The binder covers a patch of strands and neighbouring loops on a BppU N-terminal domain-containing protein from Pseudomonadota. This surface mixes exposed aromatic and aliphatic side chains with charged and polar ones. Every structure and binding outcome here comes from computation, and none is measured.

Target sequence, which may be one domain of the protein: MAVTVKSAENFSIDQGADFSRTLTVTTDGTTAYDISGLTLQAQMRKSYASTAATTFTCTIVSGTAGTYKLELTDVVTAALDGDTRYVYDVELILADSTIEKVHHGIITVNAEATKI

Starting binder, 63 residues: SLQDLRQQLQILQFMVEELRREIAAGGGGKKQKKRRKQLQETQEDIREIQRQIREQEERERQQ

The two are predicted to dock like this:
């Protein structure tokens, strides 16, 4: 009954830098799903059971193209543990309030040398 | 769901493999200590998810 496909996306975040990554919601890995007016929610954690979470800001870039971005400010990324891997997922809330998982994966946080 | 749990297990197993490779490759003592700690924590998470998968499979058999 899912209308979207859950895609795996692994990426890196540089500690202490602004982070932004554009992702696309699809029905089958290729065909964009129209996300206009919908809500996305995303968190990263050191483990799925961890109570400590970092919440992404999710912004629709083009609803009809299914594109959105995940963002963290430099203040937030500076507080992450460097040289550490996190898990994350992204939820899309459909118009009927059904929740679909659209992206998941591993985030590697790179430690910074410059600490200003 | 069972599908979500199995996907989470796959991700954690991949993390274990990567951590083991990094530990074997060596490096600075502080990074090695952090990697070994994360490996242990990831293995504990794997055991818990495997337990949840077994419980969910048993529930579905008894339905």
């Amino acid at each position: 009954m899912a209308v979207t496909v859950k895609s795996a996306e692994n990426f890196s975040i540089d500690q202490g830098a602004d982070f932004s990554r554009t992702l696309t919601v699809t029905t089958d890995g290729t065909t964009a799903y129209d996300i206009s007016g919908l809500t996305l929610q995303a968190q990263m954690r050191k483990s799925y059971a961890s109570t400590a979470a970092t919440t992404f800001t999710c912004t629709i870039v083009s609803g009809t193209a299914g594109t959105y971005k995940l963002e963290l400010t430099d203040v937030v990324t500076a507080a992450l543990d460097g040289d550490t891997r996190y898990v994350y997922d992204v939820e899309l809330i459909l118009a009927d309030s059904t929740i679909e998982k659209v992206h998941h994966g591993i985030i590697t946080v790179n430690a910074e040398a410059t600490k200003i | 769901s069972l599908q979500d749990l199995r996907q989470q297990l796959q991700i954690l197993q991949f993390m274990v493999e990567e951590l083991r490779r990094e530990i074997a490759a060596g490096g600075g003592g502080k990074k090695q200590k952090k990697r070994r700690k994360q490996l242990q924590e990831t293995q504990e998470d794997i055991r818990e998810i495997q337990r949840q998968i077994r419980e969910q499979e048993e529930r579905e058999r008894q339905q």

At the start, the binder's first helix lays Q8, I11, L12, F14 and M15 across a stretch formed by target Y48, H104, I106 and R85. On either side of them, Q7 hydrogen bonds to target K6 and E22 forms a salt bridge with target R85. From the second helix, K34 reaches target G82 and D83, Q38 meets target R85, and D45 hydrogen bonds to target S47.

## Mutant 1: D4->F/Q38->D

With D4->F/Q38->D, predicted binding is weaker than for the starting design. Binder D4 only grazes target K6, while Q38 lies against target R85 and hydrogen bonds to its backbone. The mutant cannot be placed on the target with confidence, so there are no new contacts to read, and neither edit can be singled out.

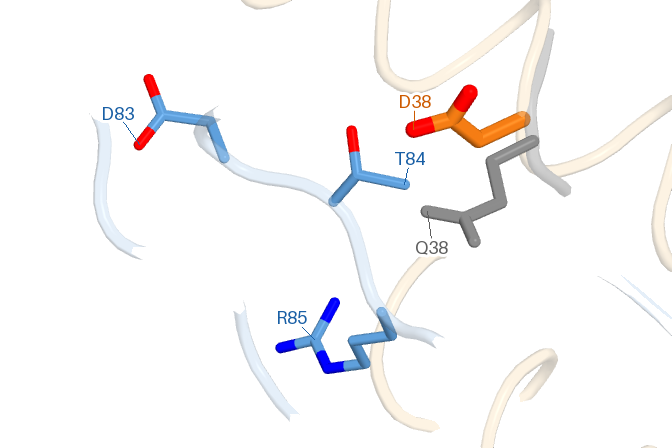
Q38->D beside target D83, T84 and R85, with the old side chain in gray, the new one in orange and target residues in blue. These views use one predicted model apiece and draw its polar contacts as dashes; some don't hold up in repeat predictions, and the text doesn't count them.

## Mutant 2: Q8->D

Q8->D reduces predicted binding. In the starting design, Q8 on the first helix rests against target Y48, but with aspartate no reliable complex emerges. A shorter, charged side chain is probably a poor substitute for glutamine next to that aromatic ring.

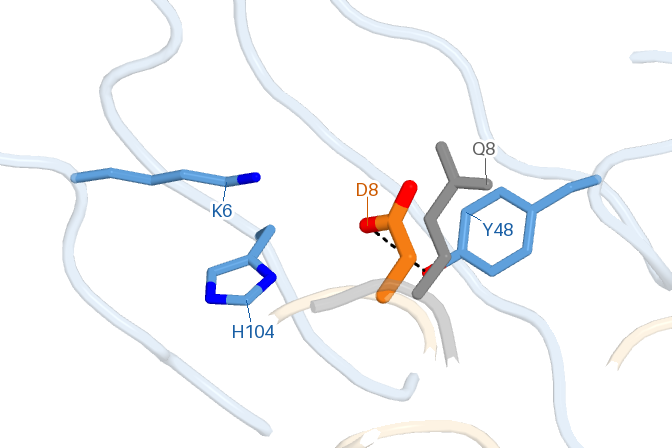
Q8->D with target K6, Y48 and H104.

## Mutant 3: L12->I

After L12->I, predicted binding is essentially unchanged. Isoleucine leans on target Y48 as leucine does, although binder K34 loses its packing against target D83. The tyrosine seems to accept either aliphatic shape, and the starting design stays in place.

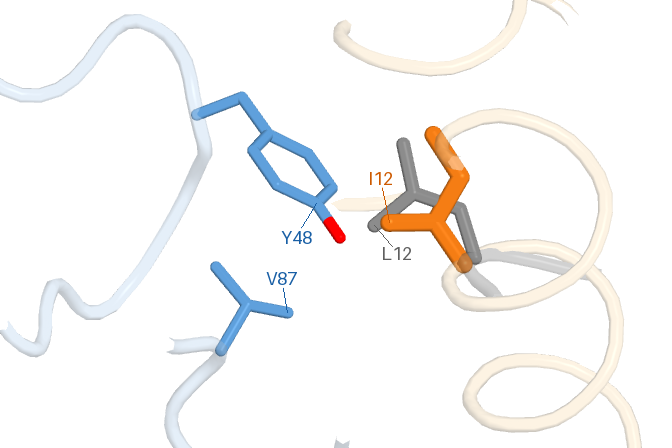
L12->I with target Y48 and V87.

## Mutant 4: Q38->D

Q38->D on its own improves predicted binding. The second helix gives up the glutamine's packing and backbone hydrogen bond at target R85, and the aspartate only brushes target D83. Meanwhile, binder K34 trades its hydrogen bond to the backbone of target G82 for bonds to the D83 backbone and T84.

The gain may therefore be indirect: an aspartate one turn from K34 could help position the lysine. This becomes the best design so far, and D38 is carried forward.

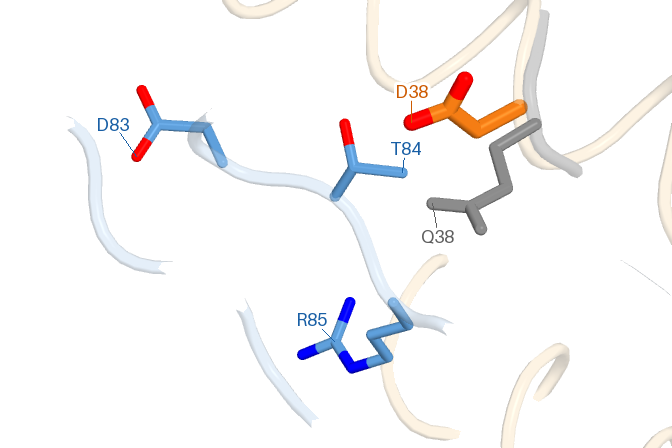
Q38->D with target D83, T84 and R85.

## Mutant 5: Q7->L/L19->V

Predicted binding is weaker for Q7->L/L19->V than for the best design so far. Leucine at binder position 7 touches target K6 but cannot make the glutamine's hydrogen bond. Position 19 only skims target R85 with either side chain. The lost bond is a plausible cause, though valine is also a poorer helix former than leucine, and the pair leaves the question open.

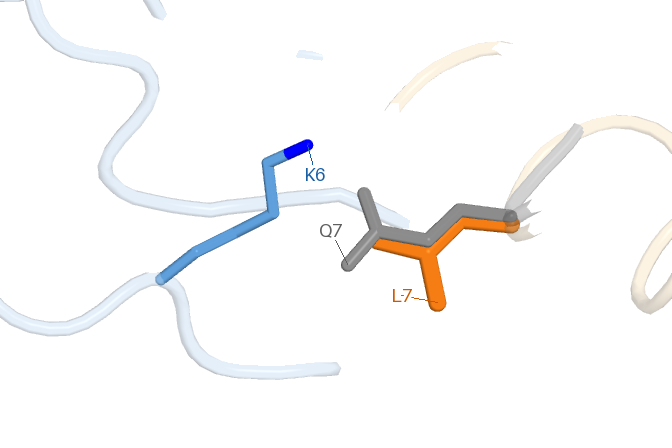
Q7->L next to target K6.

## Mutant 6: Q8->I/L12->M

The pair Q8->I/L12->M sharply reduces predicted binding. Binder Q8 and L12 sit one turn apart, both against target Y48, and replacing them together leaves no trustworthy bound arrangement. Both new side chains are hydrophobic, which suggests that greasiness alone is not enough here, but this mutant cannot say which edit does the damage.

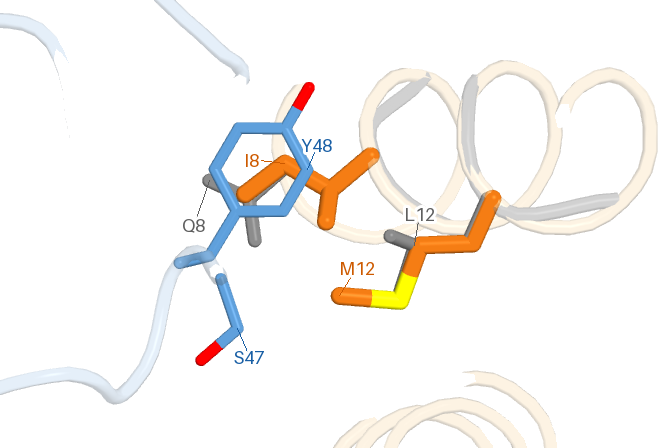
Q8->I/L12->M near target S47 and Y48, with the mutant laid onto the earlier design's pose.

## Mutant 7: E22->F/K34->S

E22->F/K34->S makes predicted binding much weaker. Beforehand, binder E22 pairs with target R85, and K34 hydrogen bonds to target T84 and the D83 backbone. Afterwards, the binder's placement is uncertain. Phenylalanine cannot form a salt bridge and serine has little of lysine's reach, so either edit or both could be responsible.

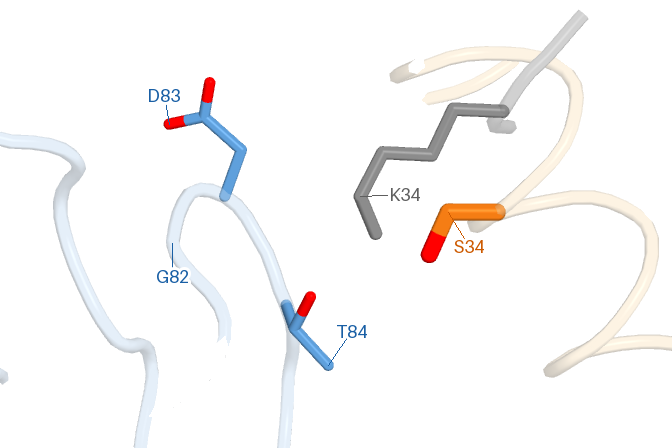
K34->S with target G82, D83 and T84.

## Mutant 8: Q8->A

With Q8->A, predicted binding is greatly reduced. Alanine removes most of the side chain that meets target Y48, and no dependable complex is predicted. Because alanine suits helices well, the lost contact is a likelier cause than a damaged fold. Aspartate also does poorly here, as does the pair containing isoleucine, so glutamine's length and neutral amide may both matter.

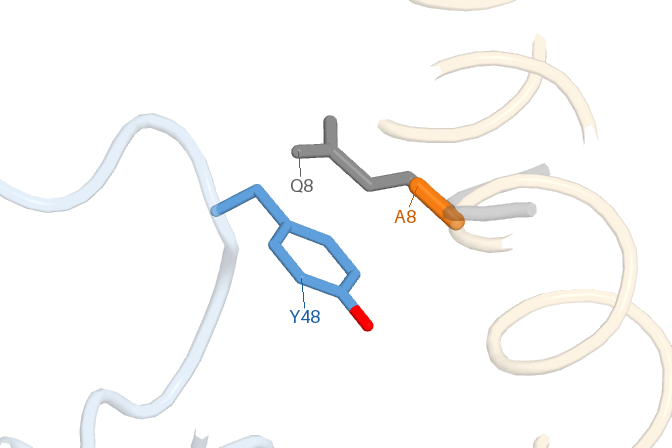
Q8->A beside target Y48.

## Mutant 9: K34->F

Predicted binding is far weaker after K34->F. The binder's lysine lies along target D83 and hydrogen bonds to its backbone and to T84, whereas the phenylalanine mutant has no well-defined position on the target. A rigid ring with no hydrogen bond donor is presumably ill suited to this polar, acidic spot.

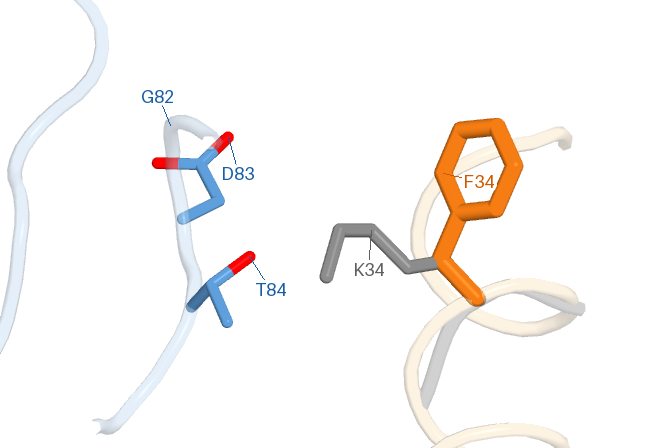
K34->F near target G82, D83 and T84, with the mutant laid onto the earlier design's pose.

## Mutant 10: L12->M

L12->M alone leaves predicted binding about the same. Methionine keeps the contact with target Y48, and binder Q7 picks up packing and a hydrogen bond at target H104 without a clear benefit. The edit is not carried forward. Since methionine is tolerated, Q8->I is the likelier source of the loss in mutant 6.

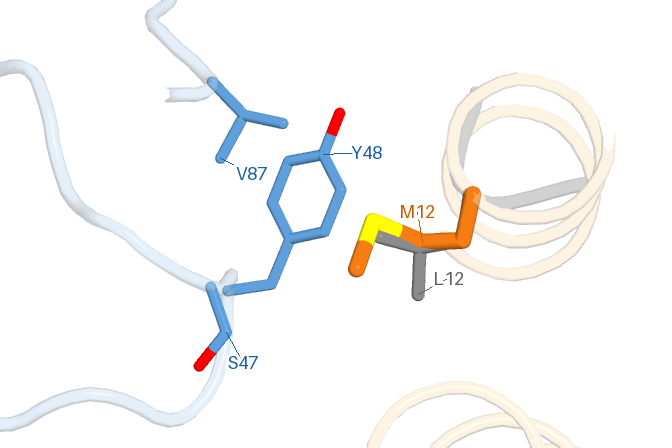
L12->M with target S47, Y48 and V87.

## Mutant 11: L12->Y

For L12->Y, predicted binding is stronger. The binder's tyrosine still sits against target Y48 and adds a hydrogen bond to that residue's backbone, while binder D45 loses its packing against target S47. Leucine, isoleucine and methionine offer only nonpolar contact, so a broad ring with a hydroxyl at its tip probably makes fuller use of this loop. Y12 joins D38 in the best design so far.

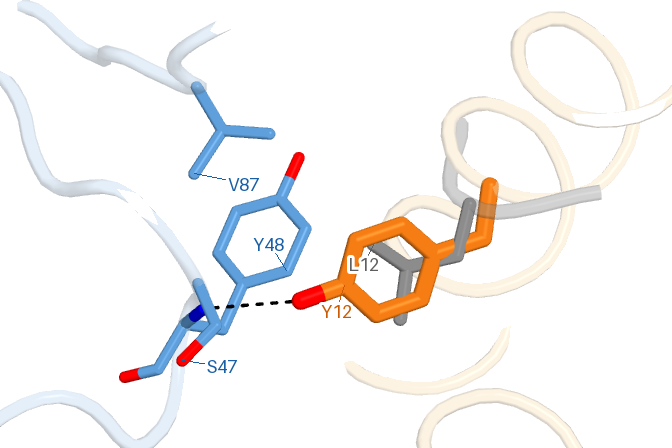
L12->Y with target S47, Y48 and V87.

## Mutant 12: E41->N/I49->V

E41->N/I49->V gives improved predicted binding. Both positions are on the binder's second helix, and neither has a persistent contact with the target before or after, so the contacts do not explain the result. An effect on the binder's own shape or charge is possible. Both edits are carried forward, with no way to divide the credit.

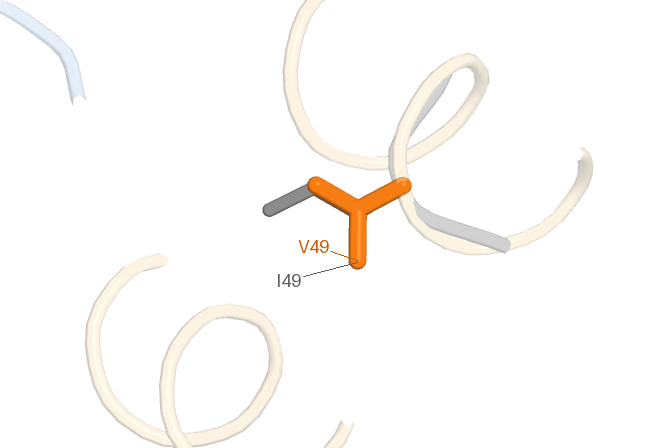
I49->V, with no target residue close enough to be drawn.

## Mutant 13: D4->P

D4->P brings a large reduction in predicted binding. Binder D4 has only a glancing contact with target K6, yet the proline mutant yields no credible complex. The backbone is the likelier problem: proline lacks an amide hydrogen and may distort the start of the helix that carries Q7 and Q8.

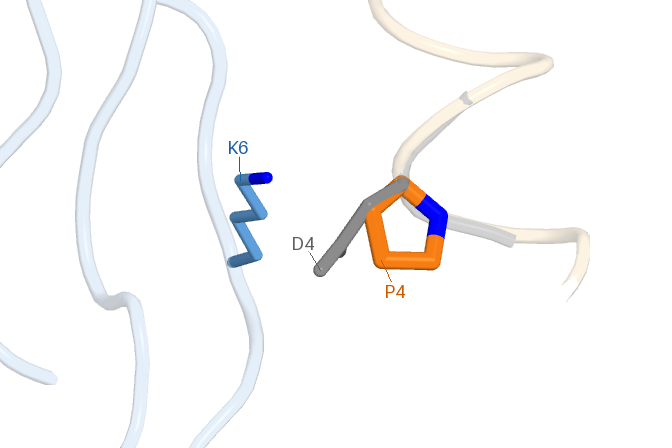
D4->P near target K6, with the mutant laid onto the earlier design's pose.

## Mutant 14: Y12->H

Predicted binding is much weaker with Y12->H. Histidine touches target S47 and Y48, but the hydrogen bond to the Y48 backbone is gone. That may not be the whole story, since the aliphatic residues manage without it. Histidine is shorter and more polar than tyrosine, so it probably supplies neither that bond nor a good hydrophobic surface.

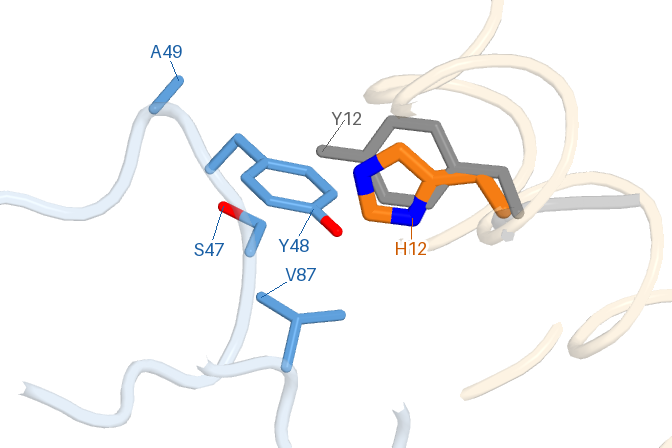
Y12->H with target S47, Y48, A49 and V87.

## Mutant 15: Q7->R/Y12->K

Under Q7->R/Y12->K, predicted binding is greatly reduced. In the best design so far, Q7 touches and hydrogen bonds to target K6 and H104, and Y12 holds target Y48. The mutant's binding mode is unresolved. Arginine could be repelled by target K6, and lysine puts a charge in place of the ring, but their effects cannot be separated.

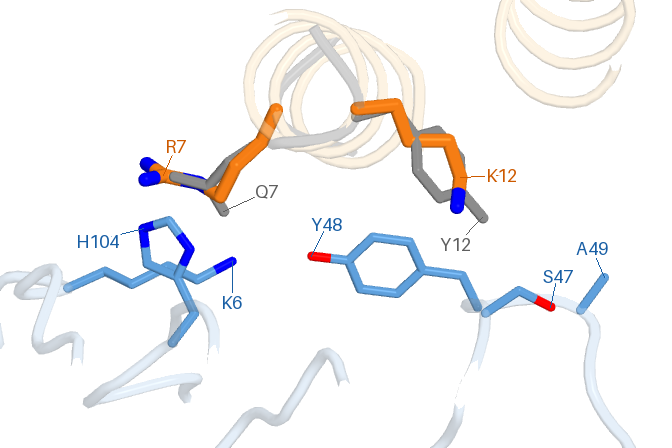
Q7->R/Y12->K near target K6, S47, Y48, A49 and H104, with the mutant laid onto the earlier design's pose.

## Mutant 16: K34->S

K34->S by itself makes predicted binding far weaker. Serine keeps a hydrogen bond to the backbone of target D83 but loses the one to T84, and a salt bridge between binder E18 and target R85 also disappears. A small polar group apparently cannot stand in for the long, charged lysine. This edit could account for the loss in mutant 7, which leaves the effect of E22->F unknown.

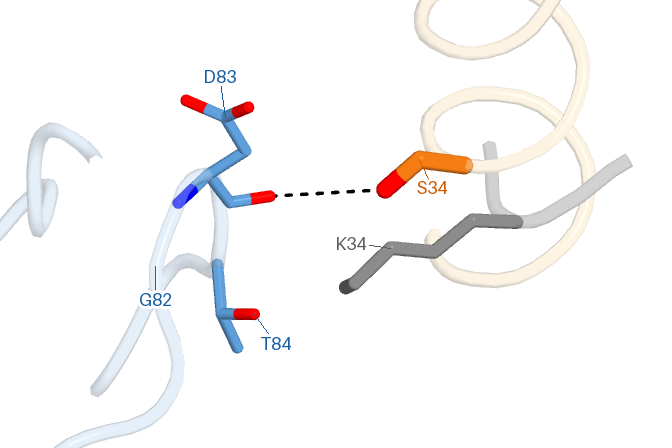
K34->S with target G82, D83 and T84.

## Mutant 17: F14->T

F14->T improves predicted binding. Threonine on the first helix lies against target I106, as phenylalanine does, so the contacts offer no clear explanation. Perhaps its methyl group is enough for the isoleucine and the large ring is more bulk than the spot needs. T14 is carried forward into the best design so far.

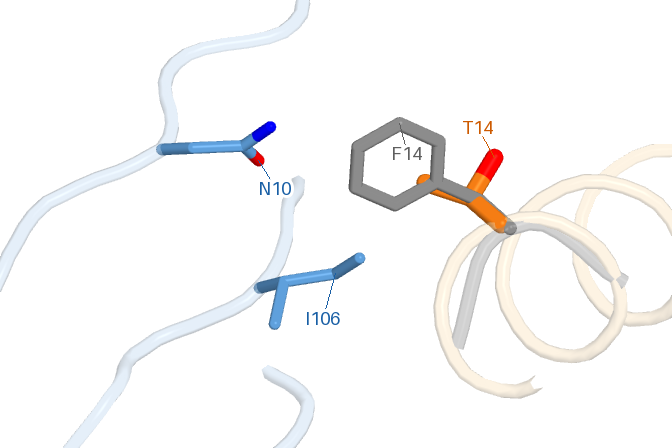
F14->T with target N10 and I106.

## Mutant 18: D4->F

With D4->F alone, predicted binding is practically unchanged. The binder's slight contact with target K6 at this position gives way to a ring resting on target K101. However, binder Q7 loses its hold on target K6, and K34 no longer lies against target D83, so gains and losses may cancel. The edit is not kept.

Both edits of mutant 1 are thus harmless or helpful when made separately. That earlier loss may reflect their combination or the different surrounding sequence.

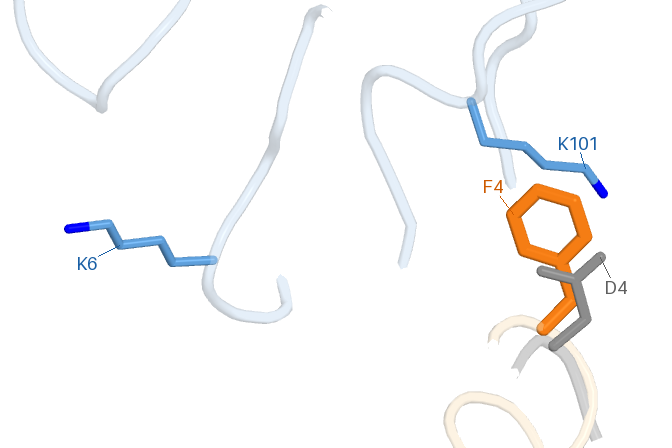
D4->F with target K6 and K101.

## Mutant 19: K34->H

Predicted binding is sharply reduced by K34->H. Histidine retains a hydrogen bond to target T84 but loses both the packing and the backbone bond at D83. Serine keeps the D83 bond instead and also fares badly. Lysine's advantage is probably that it reaches both residues while bringing a positive charge to an acidic spot.

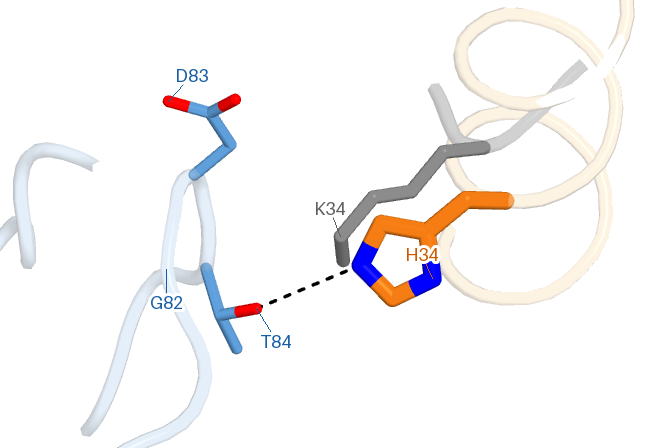
K34->H with target G82, D83 and T84.

## The final design and what this target wants

The best design overall is mutant 17, which carries L12->Y/F14->T/Q38->D/E41->N/I49->V. Its predicted binding is much stronger than that of the starting design, and its interface is modelled with confidence.

Final binder: SLQDLRQQLQIYQTMVEELRREIAAGGGGKKQKKRRKDLQNTQEDIREVQRQIREQEERERQQ

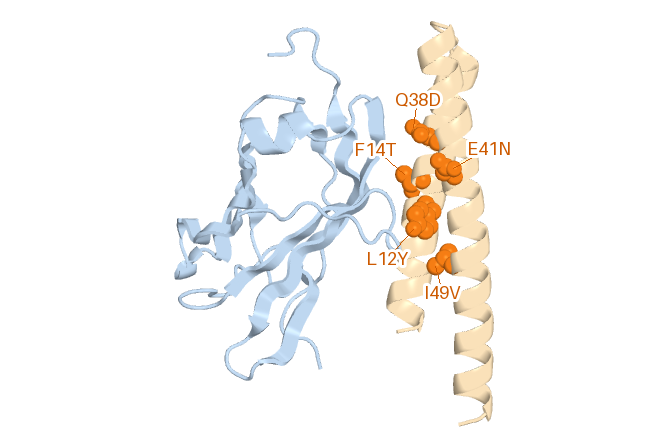
The whole final complex, with the target in pale blue, the binder in pale orange and the side chains that differ from the start as orange spheres.

Around target Y48, the predictions favor glutamine at binder position 8 and tyrosine at 12, where it adds a backbone hydrogen bond to its packing. Leucine, isoleucine and methionine at 12 are workable, though less favored. Next to these, binder I11 covers target Y48, H104, G105 and I106, and M15 spans target R85 and I106. Both look like central hydrophobic contacts, although neither is varied here. At position 14, the small threonine is preferred to phenylalanine against target I106.

Polar contacts flank this core. Binder Q7 hydrogen bonds to target K6 and H104, and E18 and E22 form salt bridges with target R85, though no single edit tests them. On the second helix, the predictions strongly favor lysine at 34 to engage target D83 and T84. They also favor aspartate at 38 and the N41/V49 pair, despite little or no direct contact.

The predictions argue against shortening Q8, replacing K34 with serine, histidine or phenylalanine, putting histidine at 12, or placing proline at 4. Isoleucine at 8, leucine or arginine at 7, and lysine at 12 also deserve caution, though each appears only in a double mutant.